Mutations in a minibinder against a Flavobacteriaceae protein

The target is the viral A-type inclusion protein from Flavobacteriaceae.

Target sequence: MKYILLVLFTACLLSGSSCKEEKKVEEPSQMEEVMNIHDEVMPKMGTLGKLVGQLKPIADSLGAESIEAKAMKDLQDANKAMMDWMQGFGNRFDVEEIMKGKELSEEKKKWLKEEEDKVNKVKADINSSIEKAQEILNTQ

Starting binder sequence: SEMAILKKLKKRKQRYIKISQDNIKDAEEFIIETGGLAKEPLDWFKNQYKKFLSERQKMLKKVLELMAEE

Modelled complex:
């Protein structure tokens, strides 16, 4: 127990001294917020495919009106929504606006808010489709 | 700075490429594991993941070109 207290005390000192400069970037731009939402969802894209693979034989047995077939459709729709969002976003913002942090016009600031709302919807749909499919598979 | 932004974006694109590559591989493995029963929808997902991969590779190339201009 004595060594745990010493390690924690030392860690606090190091954290306190080195982290202040990085606090200047703790509030990301709205572009970075949109990219962070996208980053959060990207690891889940493989889960969509895995769940459809698990549901397919069941849905084939139970038919197109089954909850399993509808869950498969929701998973595919969620994946398409992400693809559609990415294409639309890339049509509205160029490389310099996304990659170099170029200052946005007032019009494009409004577009960026719209795109944030859209990608939040995509995130919600992906999460909902996964939760529904997992619940279905867990009751099999 | 521009270079700091580009470095973050490079790492982000590299991560997305890895995710897409793993997803393609997993879809191919799942086709085998399901004995072909889920082949049609898993091929659809594999094609989606290939589109993600292609877009991310294009963007990474552009990031690297911009970094070389610095």
């Amino acid at each position: 127990m004595k060594y745990i207290l010493l390690v924690l005390f030392t860690a606090c000192l190091l954290s306190g001294s080195s982290c202040k400069e990085e606090k200047k970037v703790e509030e990301p731009s709205q572009m970075e917020e949109v990219m962070n939402i996208h980053d959060e969802v990207m690891p889940k894209m493989g889960t969509l495919g895995k769940l459809v693979g698990q549901l397919k034989p069941i849905a084939d047995s139970l038919g197109a009106e089954s909850i399993e077939a509808k869950a498969m459709k929701d998973l595919q729709d969620a994946n398409k929504a992400m693809m559609d969002w990415m294409q639309g976003f890339g049509n509205r913002f160029d490389v310099e606006e996304i990659m170099k942090g170029k200052e946005l016009s007032e019009e494009k600031k409004k577009w960026l808010k719209e795109e944030e709302d859209k990608v939040n919807k995509v995130k919600a749909d992906i999460n909902s489709s996964i939760e529904k499919a997992q619940e279905i598979l867990n009751t099999q | 700075s521009e270079m700091a932004i580009l470095k973050k974006l490079k790492k982000r694109k590299q991560r997305y490429i890895k995710i897409s590559q793993d997803n393609i591989k997993d879809a191919e493995e799942f086709i085998i594991e399901t004995g072909g029963l889920a082949k049609e929808p898993l091929d659809w997902f594999k094609n989606q993941y290939k589109k993600f991969l292609s877009e991310r590779q294009k963007m990474l190339k552009k990031v690297l070109e911009l970094m070389a201009e610095e």

All structures and binding outcomes here are computed predictions, not laboratory measurements.

Trial 1 changes binder leucine 9 to asparagine. Leu9 rests against target Met99. If this were the only difference from the starting design, would binding remain the same?

Result: No, predicted binding falls sharply, and the mutation is dropped. The binder cannot be placed reliably, so its new contacts are unknown. In this sequence, a polar amide may be a poor substitute for leucine's hydrophobic contact.

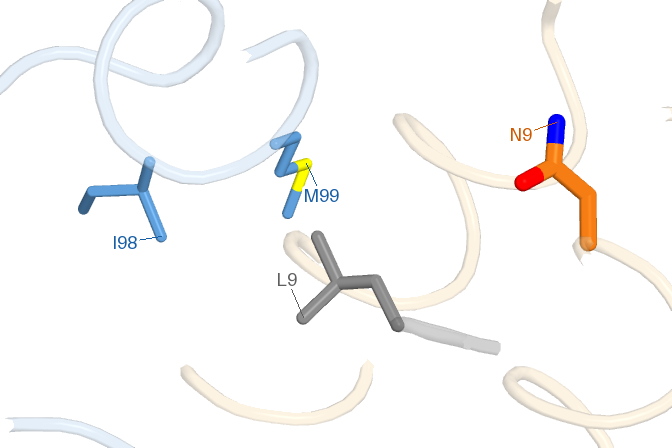
Leucine 9 to asparagine, overlaid on the earlier pose near target Ile98 and Met99, with the old side chain gray, the new one orange and target residues blue. These views use one predicted model apiece and draw its polar contacts as dashes; a bond that most other predictions lack is treated as absent in the text.

Trial 2 changes phenylalanine 30 to tyrosine and leucine 42 to lysine. Phe30 touches target Lys50, and Leu42 covers target Gly53. Does the pair do anything to binding at all?

Result: Yes, it greatly weakens predicted binding and is not kept. No dependable bound arrangement emerges. A lysine facing a lysine-rich stretch of target helix could be unfavorable, but the two mutations cannot be judged separately.

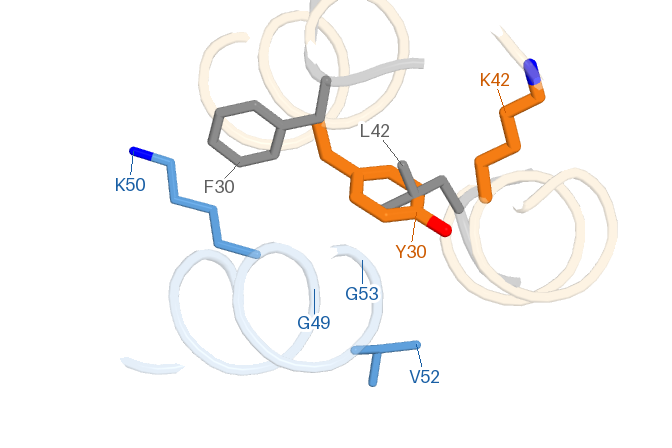
Phenylalanine 30 to tyrosine and leucine 42 to lysine, with target Lys50 and Gly53.

Trial 3 changes phenylalanine 52 to threonine and methionine 59 to tryptophan. Phe52 sits among target Met45, Met82, Met83 and Met86, while Met59 meets target Met99. Do these mutations reduce how well the binder holds on?

Result: No, the predicted hold is about the same, and the starting design stays. Thr52 only grazes target Met42, Met83 and Met86, while Trp59 spreads over target Val95, Ile98 and Met99. The larger ring at one site may offset lost packing at the other.

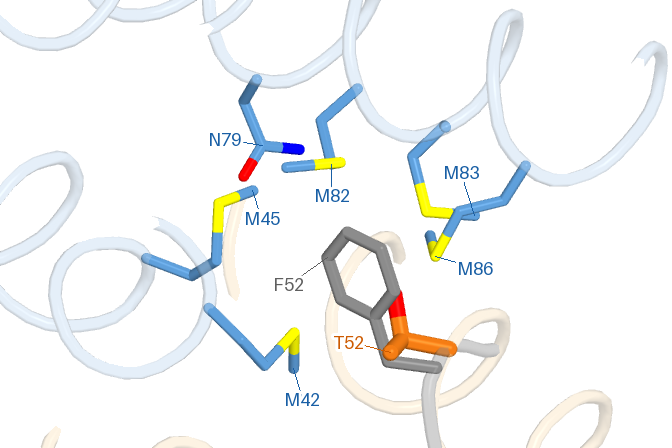
Phenylalanine 52 to threonine, with target Met42, Met45, Met82, Met83 and Met86.

Trial 4 changes lysine 13 to leucine and glutamate 55 to phenylalanine. Neither original residue has a steady contact with the target. With only these differences, would binding remain the same?

Result: No, predicted binding increases, and this becomes the best design so far. Phe55 lies against target Met86, while Leu13 has no steady target contact. An aromatic ring plausibly suits methionine better than a carboxylate does, although either mutation could contribute.

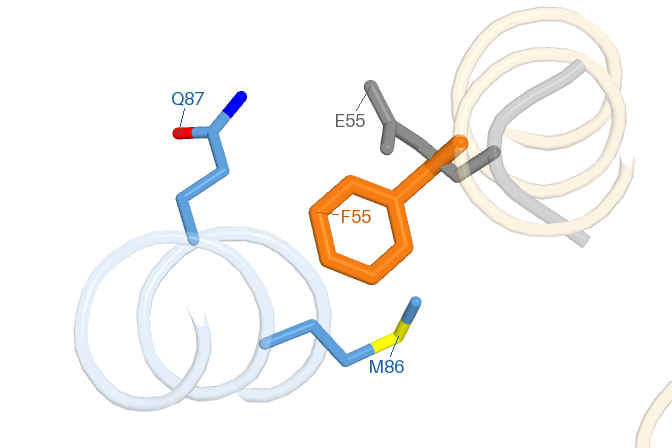
Glutamate 55 to phenylalanine, with target Met86 and Gln87.

Trial 5 changes phenylalanine 45 to methionine. Phe45 nestles among target Leu48, Gly49, Val52, Gln76 and Asn79. Does this affect binding at all?

Result: Yes, it weakens predicted binding, so Phe45 stays. Methionine keeps most of these neighbors but misses Gln76, and binder Asp26 loses its salt bridge to target Lys50. A flat, rigid ring probably fills the space over the target's glycine better than a flexible chain.

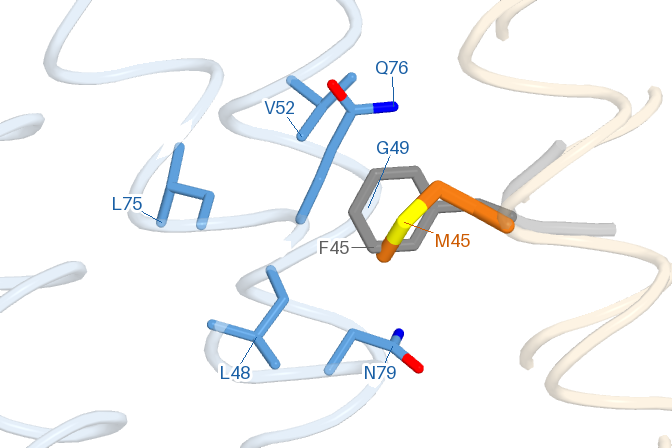
Phenylalanine 45 to methionine, with target Leu48, Gly49, Val52, Gln76 and Asn79.

Trial 6 changes aspartate 26 to tyrosine and tryptophan 44 to glutamate. Asp26 forms a salt bridge with target Lys50, and Trp44 lies across target Gln76 and Asn79. Does the pair loosen the binder's hold?

Result: Yes, the predicted hold is much reduced, and both mutations are dropped. Tyr26 finds no steady partner, and Glu44 merely brushes Gln76. Losing the charge pair, the broad indole surface or both may explain the decline, despite a new hydrogen bond from binder Gln48 to target Asn79.

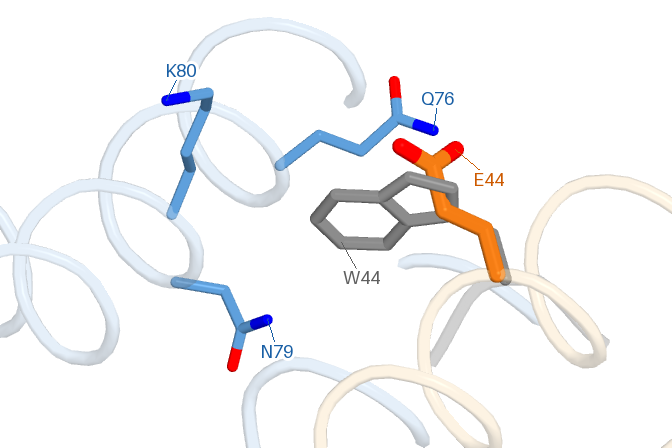
Tryptophan 44 to glutamate, with target Gln76, Asn79 and Lys80.

Trial 7 changes phenylalanine 45 to tyrosine and phenylalanine 52 to tyrosine. Phe45 occupies the patch around target Gly49 and Val52, and Phe52 touches the target's methionine cluster and Asn79. With only two hydroxyls added, would binding remain the same?

Result: No, predicted binding drops steeply, and both phenylalanines stay. Tyr45 hydrogen bonds to the backbone of target Met45 and Gly46 but leaves Val52 and Gln76. Tyr52 hydrogen bonds to target His38 but leaves target Met45, Asn79 and Met82. At one or both sites, the new bonds may not repay the cost of burying a hydroxyl and disturbing the packing.

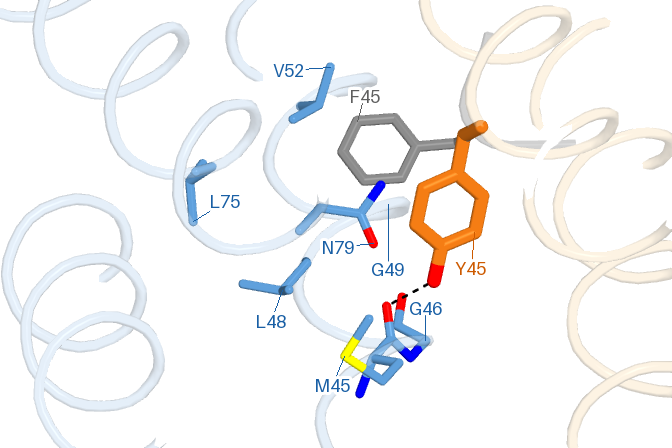
Phenylalanine 45 to tyrosine, with target Met45, Gly46, Leu48, Gly49 and Val52.

Trial 8 changes proline 41 to tyrosine. Pro41, early in the binder's second helix, touches target Val52, Lys56 and Met72. Does this do anything to binding?

Result: Yes, it weakens predicted binding considerably, so Pro41 stays. Tyr41 meets target Val52 and Gln76 and hydrogen bonds to target Asn79, but the binder shifts, separating its Tyr16 from target Met42 and its Leu42 from target Gly53. The ring is probably too bulky for the original fit.

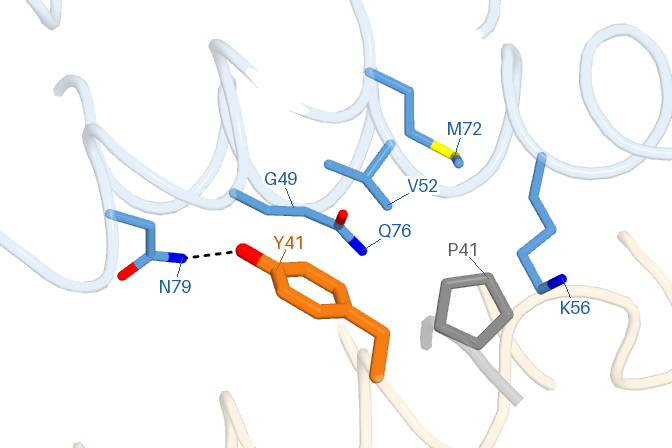
Proline 41 to tyrosine, with target Val52, Lys56, Met72, Gln76 and Asn79.

Trial 9 changes alanine 38 to valine. Ala38 sits against target Gly53 and Lys56. Does the mutation reduce the binder's hold?

Result: No, the predicted hold is essentially unaffected, and Ala38 is retained. Val38 touches the same residues, while binder Leu42 loses contact with Gly53. There seems to be room for a slightly larger side chain, but little to gain from it.

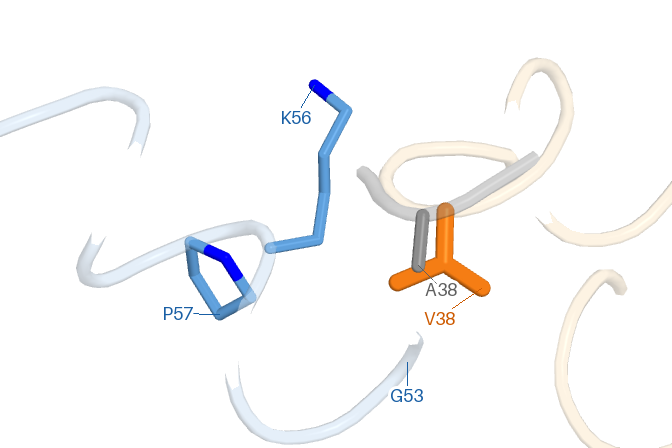
Alanine 38 to valine, with target Gly53, Lys56 and Pro57.

Trial 10 changes tyrosine 16 to arginine. Tyr16, on the first helix, lies against target His38, Asp39 and Met42 and hydrogen bonds to Asp39. If nothing else changed, would binding remain the same?

Result: No, predicted binding decreases greatly, so Tyr16 stays. Arg16 forms a salt bridge with Asp39, but the ring's packing disappears, and binder Arg12 loses touch with target Met35. A complementary charge apparently cannot replace the aromatic surface here.

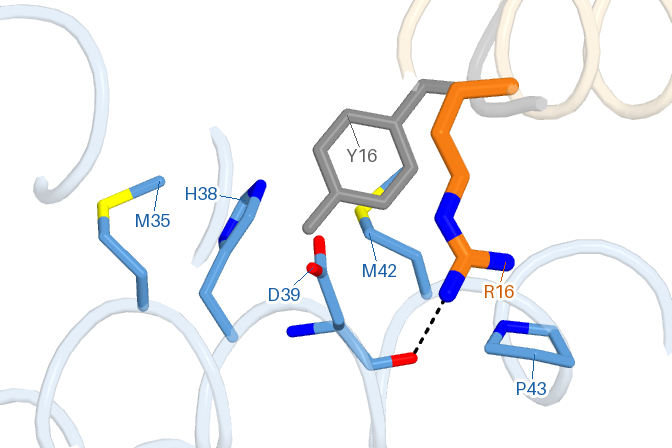
Tyrosine 16 to arginine, with target Met35, His38, Asp39 and Met42.

Trial 11 changes asparagine 23 to tyrosine. Asn23, also on the first helix, rests on target Gly46. Does this have any effect on binding?

Result: Yes, predicted binding is far weaker, and Asn23 stays. The modelled complex is too uncertain to supply new contacts. Glycine lets helices approach closely, so a large ring may simply not fit.

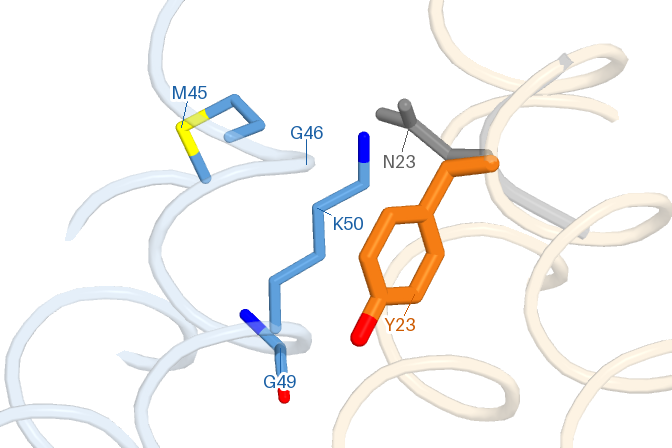
Asparagine 23 to tyrosine, overlaid on the earlier pose with target Met45, Gly46, Gly49 and Lys50.

Trial 12 changes arginine 56 to valine. Arg56 hydrogen bonds to target His38 and leans on both it and target Met86. Does this weaken the binder's hold?

Result: No, the predicted hold is about the same, and Arg56 is retained. Val56 has no steady target contact, but binder Phe52 now reaches target His38 and Met42. That adjustment may compensate, or the arginine's hydrogen bond may contribute little.

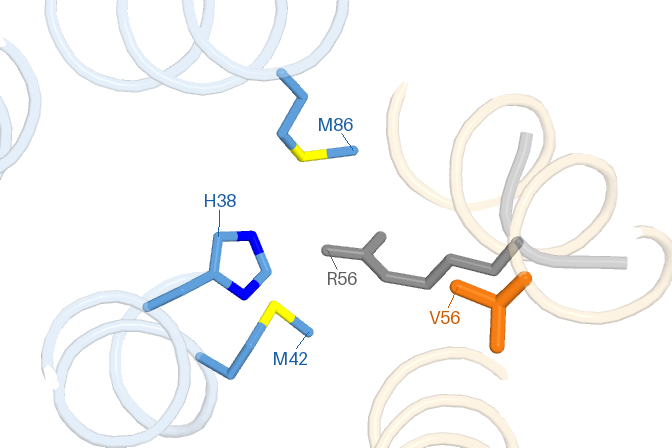
Arginine 56 to valine, with target His38, Met42 and Met86.

Trial 13 changes leucine 9 to asparagine, now in a binder carrying Leu13 and Phe55. Here Leu9 only grazes target Val95. If this were the only difference from the best design so far, would binding remain the same?

Result: No, predicted binding increases, making this the best design so far. Asn9 rests on target Met99 and hydrogen bonds to its backbone. Binder Leu13 and Met59 also gain contact with Met99, and binder Leu6 with target Lys100. The same mutation fares very poorly in trial 1, so its effect depends on position 13, position 55 or both. Leu13, one helical turn away, may take over the hydrophobic role and leave the amide free to bond.

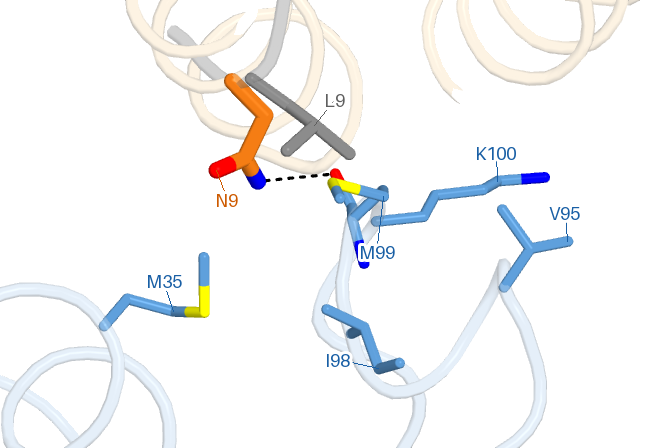
Leucine 9 to asparagine, with target Val95, Ile98, Met99 and Lys100.

Trial 14 changes leucine 13 to arginine and glutamate 70 to lysine. Leu13 touches target Met99, and Glu70, at the binder's end, forms a salt bridge with target Lys100. Does the pair do anything to binding?

Result: Yes, it severely weakens predicted binding and is dropped. No reliable placement is found. Arginine may be unwelcome beside Met99, and Lys70 may repel Lys100, but their effects cannot be separated.

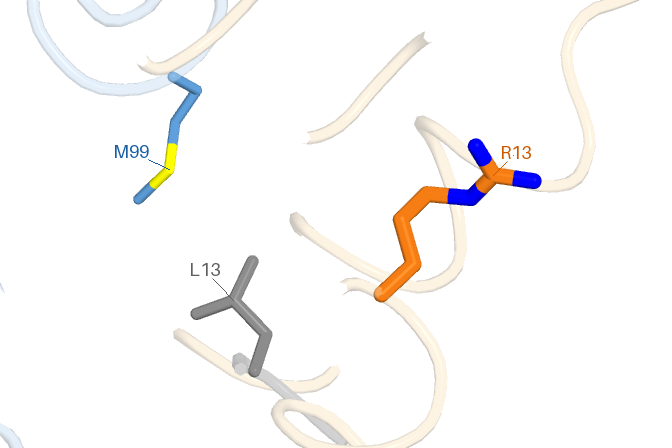
Leucine 13 to arginine, overlaid on the earlier pose with target Met99.

Trial 15 changes leucine 13 to glycine and glutamate 70 to glycine. The original residues again meet target Met99 and Lys100, respectively. Does removing their side chains reduce the hold?

Result: No, the predicted hold hardly changes, and Leu13 and Glu70 are retained. Neither glycine has a steady target contact, so both original contacts appear dispensable. This suggests that trial 14 suffers from what it adds, probably positive charge. It also revises the reading of trial 13: Asn9 may depend more on the absence of Lys13 than on packing by Leu13.

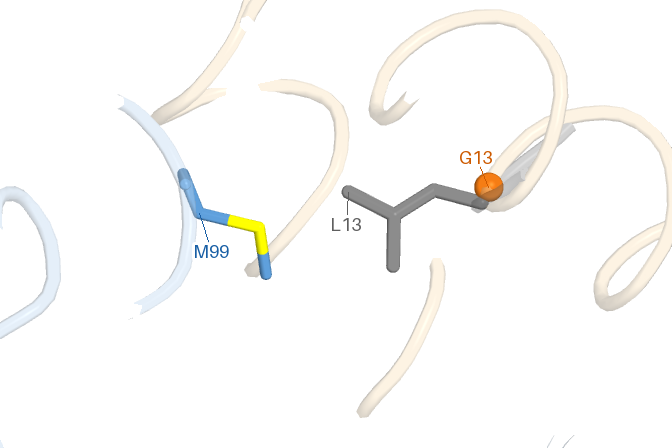
Leucine 13 to glycine, with target Met99.

Trial 16 changes glutamine 48 to histidine. Gln48, on the second helix, touches target Asn79. With this difference alone, would binding remain the same?

Result: Yes, predicted binding remains about the same, and Gln48 stays. His48 makes only glancing contact with target Asn79 and Met83, which suggests that close packing here matters little.

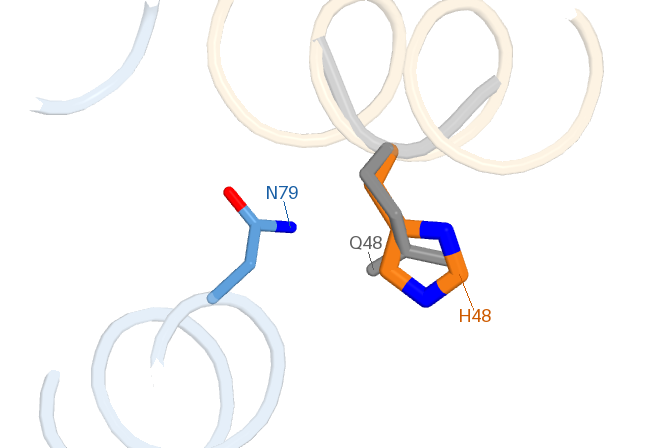
Glutamine 48 to histidine, with target Asn79.

Trial 17 changes phenylalanine 55 to tyrosine and leucine 66 to lysine. Phe55 lies on target Met86, and Leu66 on target Val95 and Glu96. Does the pair affect binding at all?

Result: Not really, it is neutral in the prediction and is not carried forward. Tyr55 keeps the Met86 contact, while Lys66 gives up Val95 and forms a salt bridge with Glu96. Either ring seems acceptable at 55, and the charge pair may balance the lost packing.

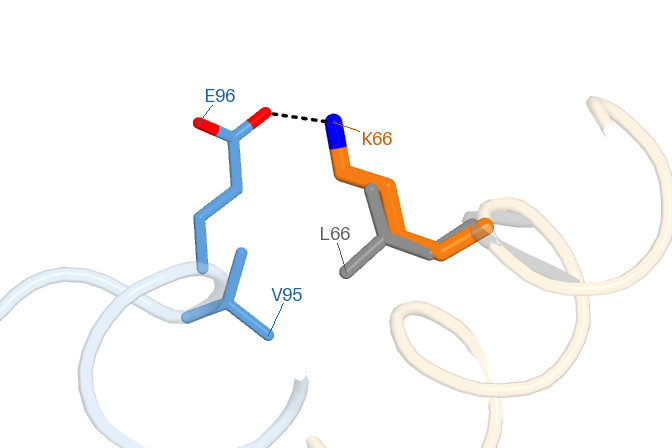
Leucine 66 to lysine, with target Val95 and Glu96.

The best design overall is that of trial 13, which combines leucine 9 to asparagine, lysine 13 to leucine and glutamate 55 to phenylalanine. Its predicted binding is far better than that of the starting design, and its interface is modelled with confidence.

Final binder sequence: SEMAILKKNKKRLQRYIKISQDNIKDAEEFIIETGGLAKEPLDWFKNQYKKFLSFRQKMLKKVLELMAEE

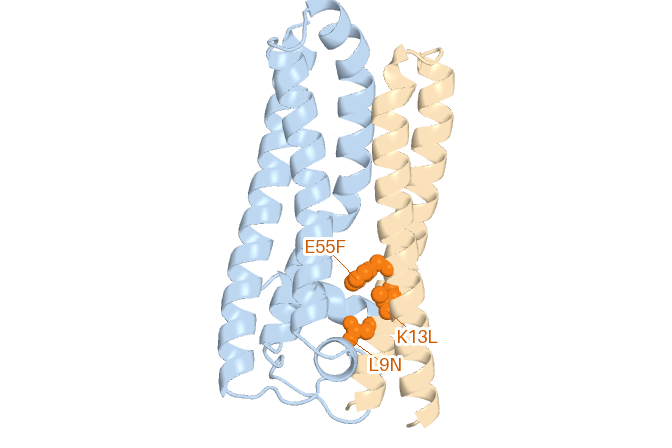
The whole final complex, with the target pale blue, the binder pale orange and side chains that differ from the start as orange spheres.

The predictions favor a binder that lays aromatic rings against this target's methionine-rich helices and keeps compact residues where the fit is close. The clearest preferences are binder Tyr16 against target His38, Asp39 and Met42, and binder Phe45 over target Leu48, Gly49 and Val52. Binder Asn23 and Pro41 are both strongly preferred to tyrosine. Binder Asp26, Phe30, Leu42, Trp44 and Phe52 are sensible to keep, though the evidence comes only from paired mutations, and threonine is tolerated at 52 alongside Trp59.

The predictions also favor binder Asn9 bonding to the backbone of target Met99, in the company of an uncharged residue at 13 and an aromatic ring at 55 facing target Met86. Binder positions 38, 48, 56 and 66 tolerate the substitutions tried. The predictions disfavor trading ring packing for a hydrogen bond or salt bridge at the center of the interface and, less certainly, placing positive charge at binder position 42, or at 13 beside Asn9.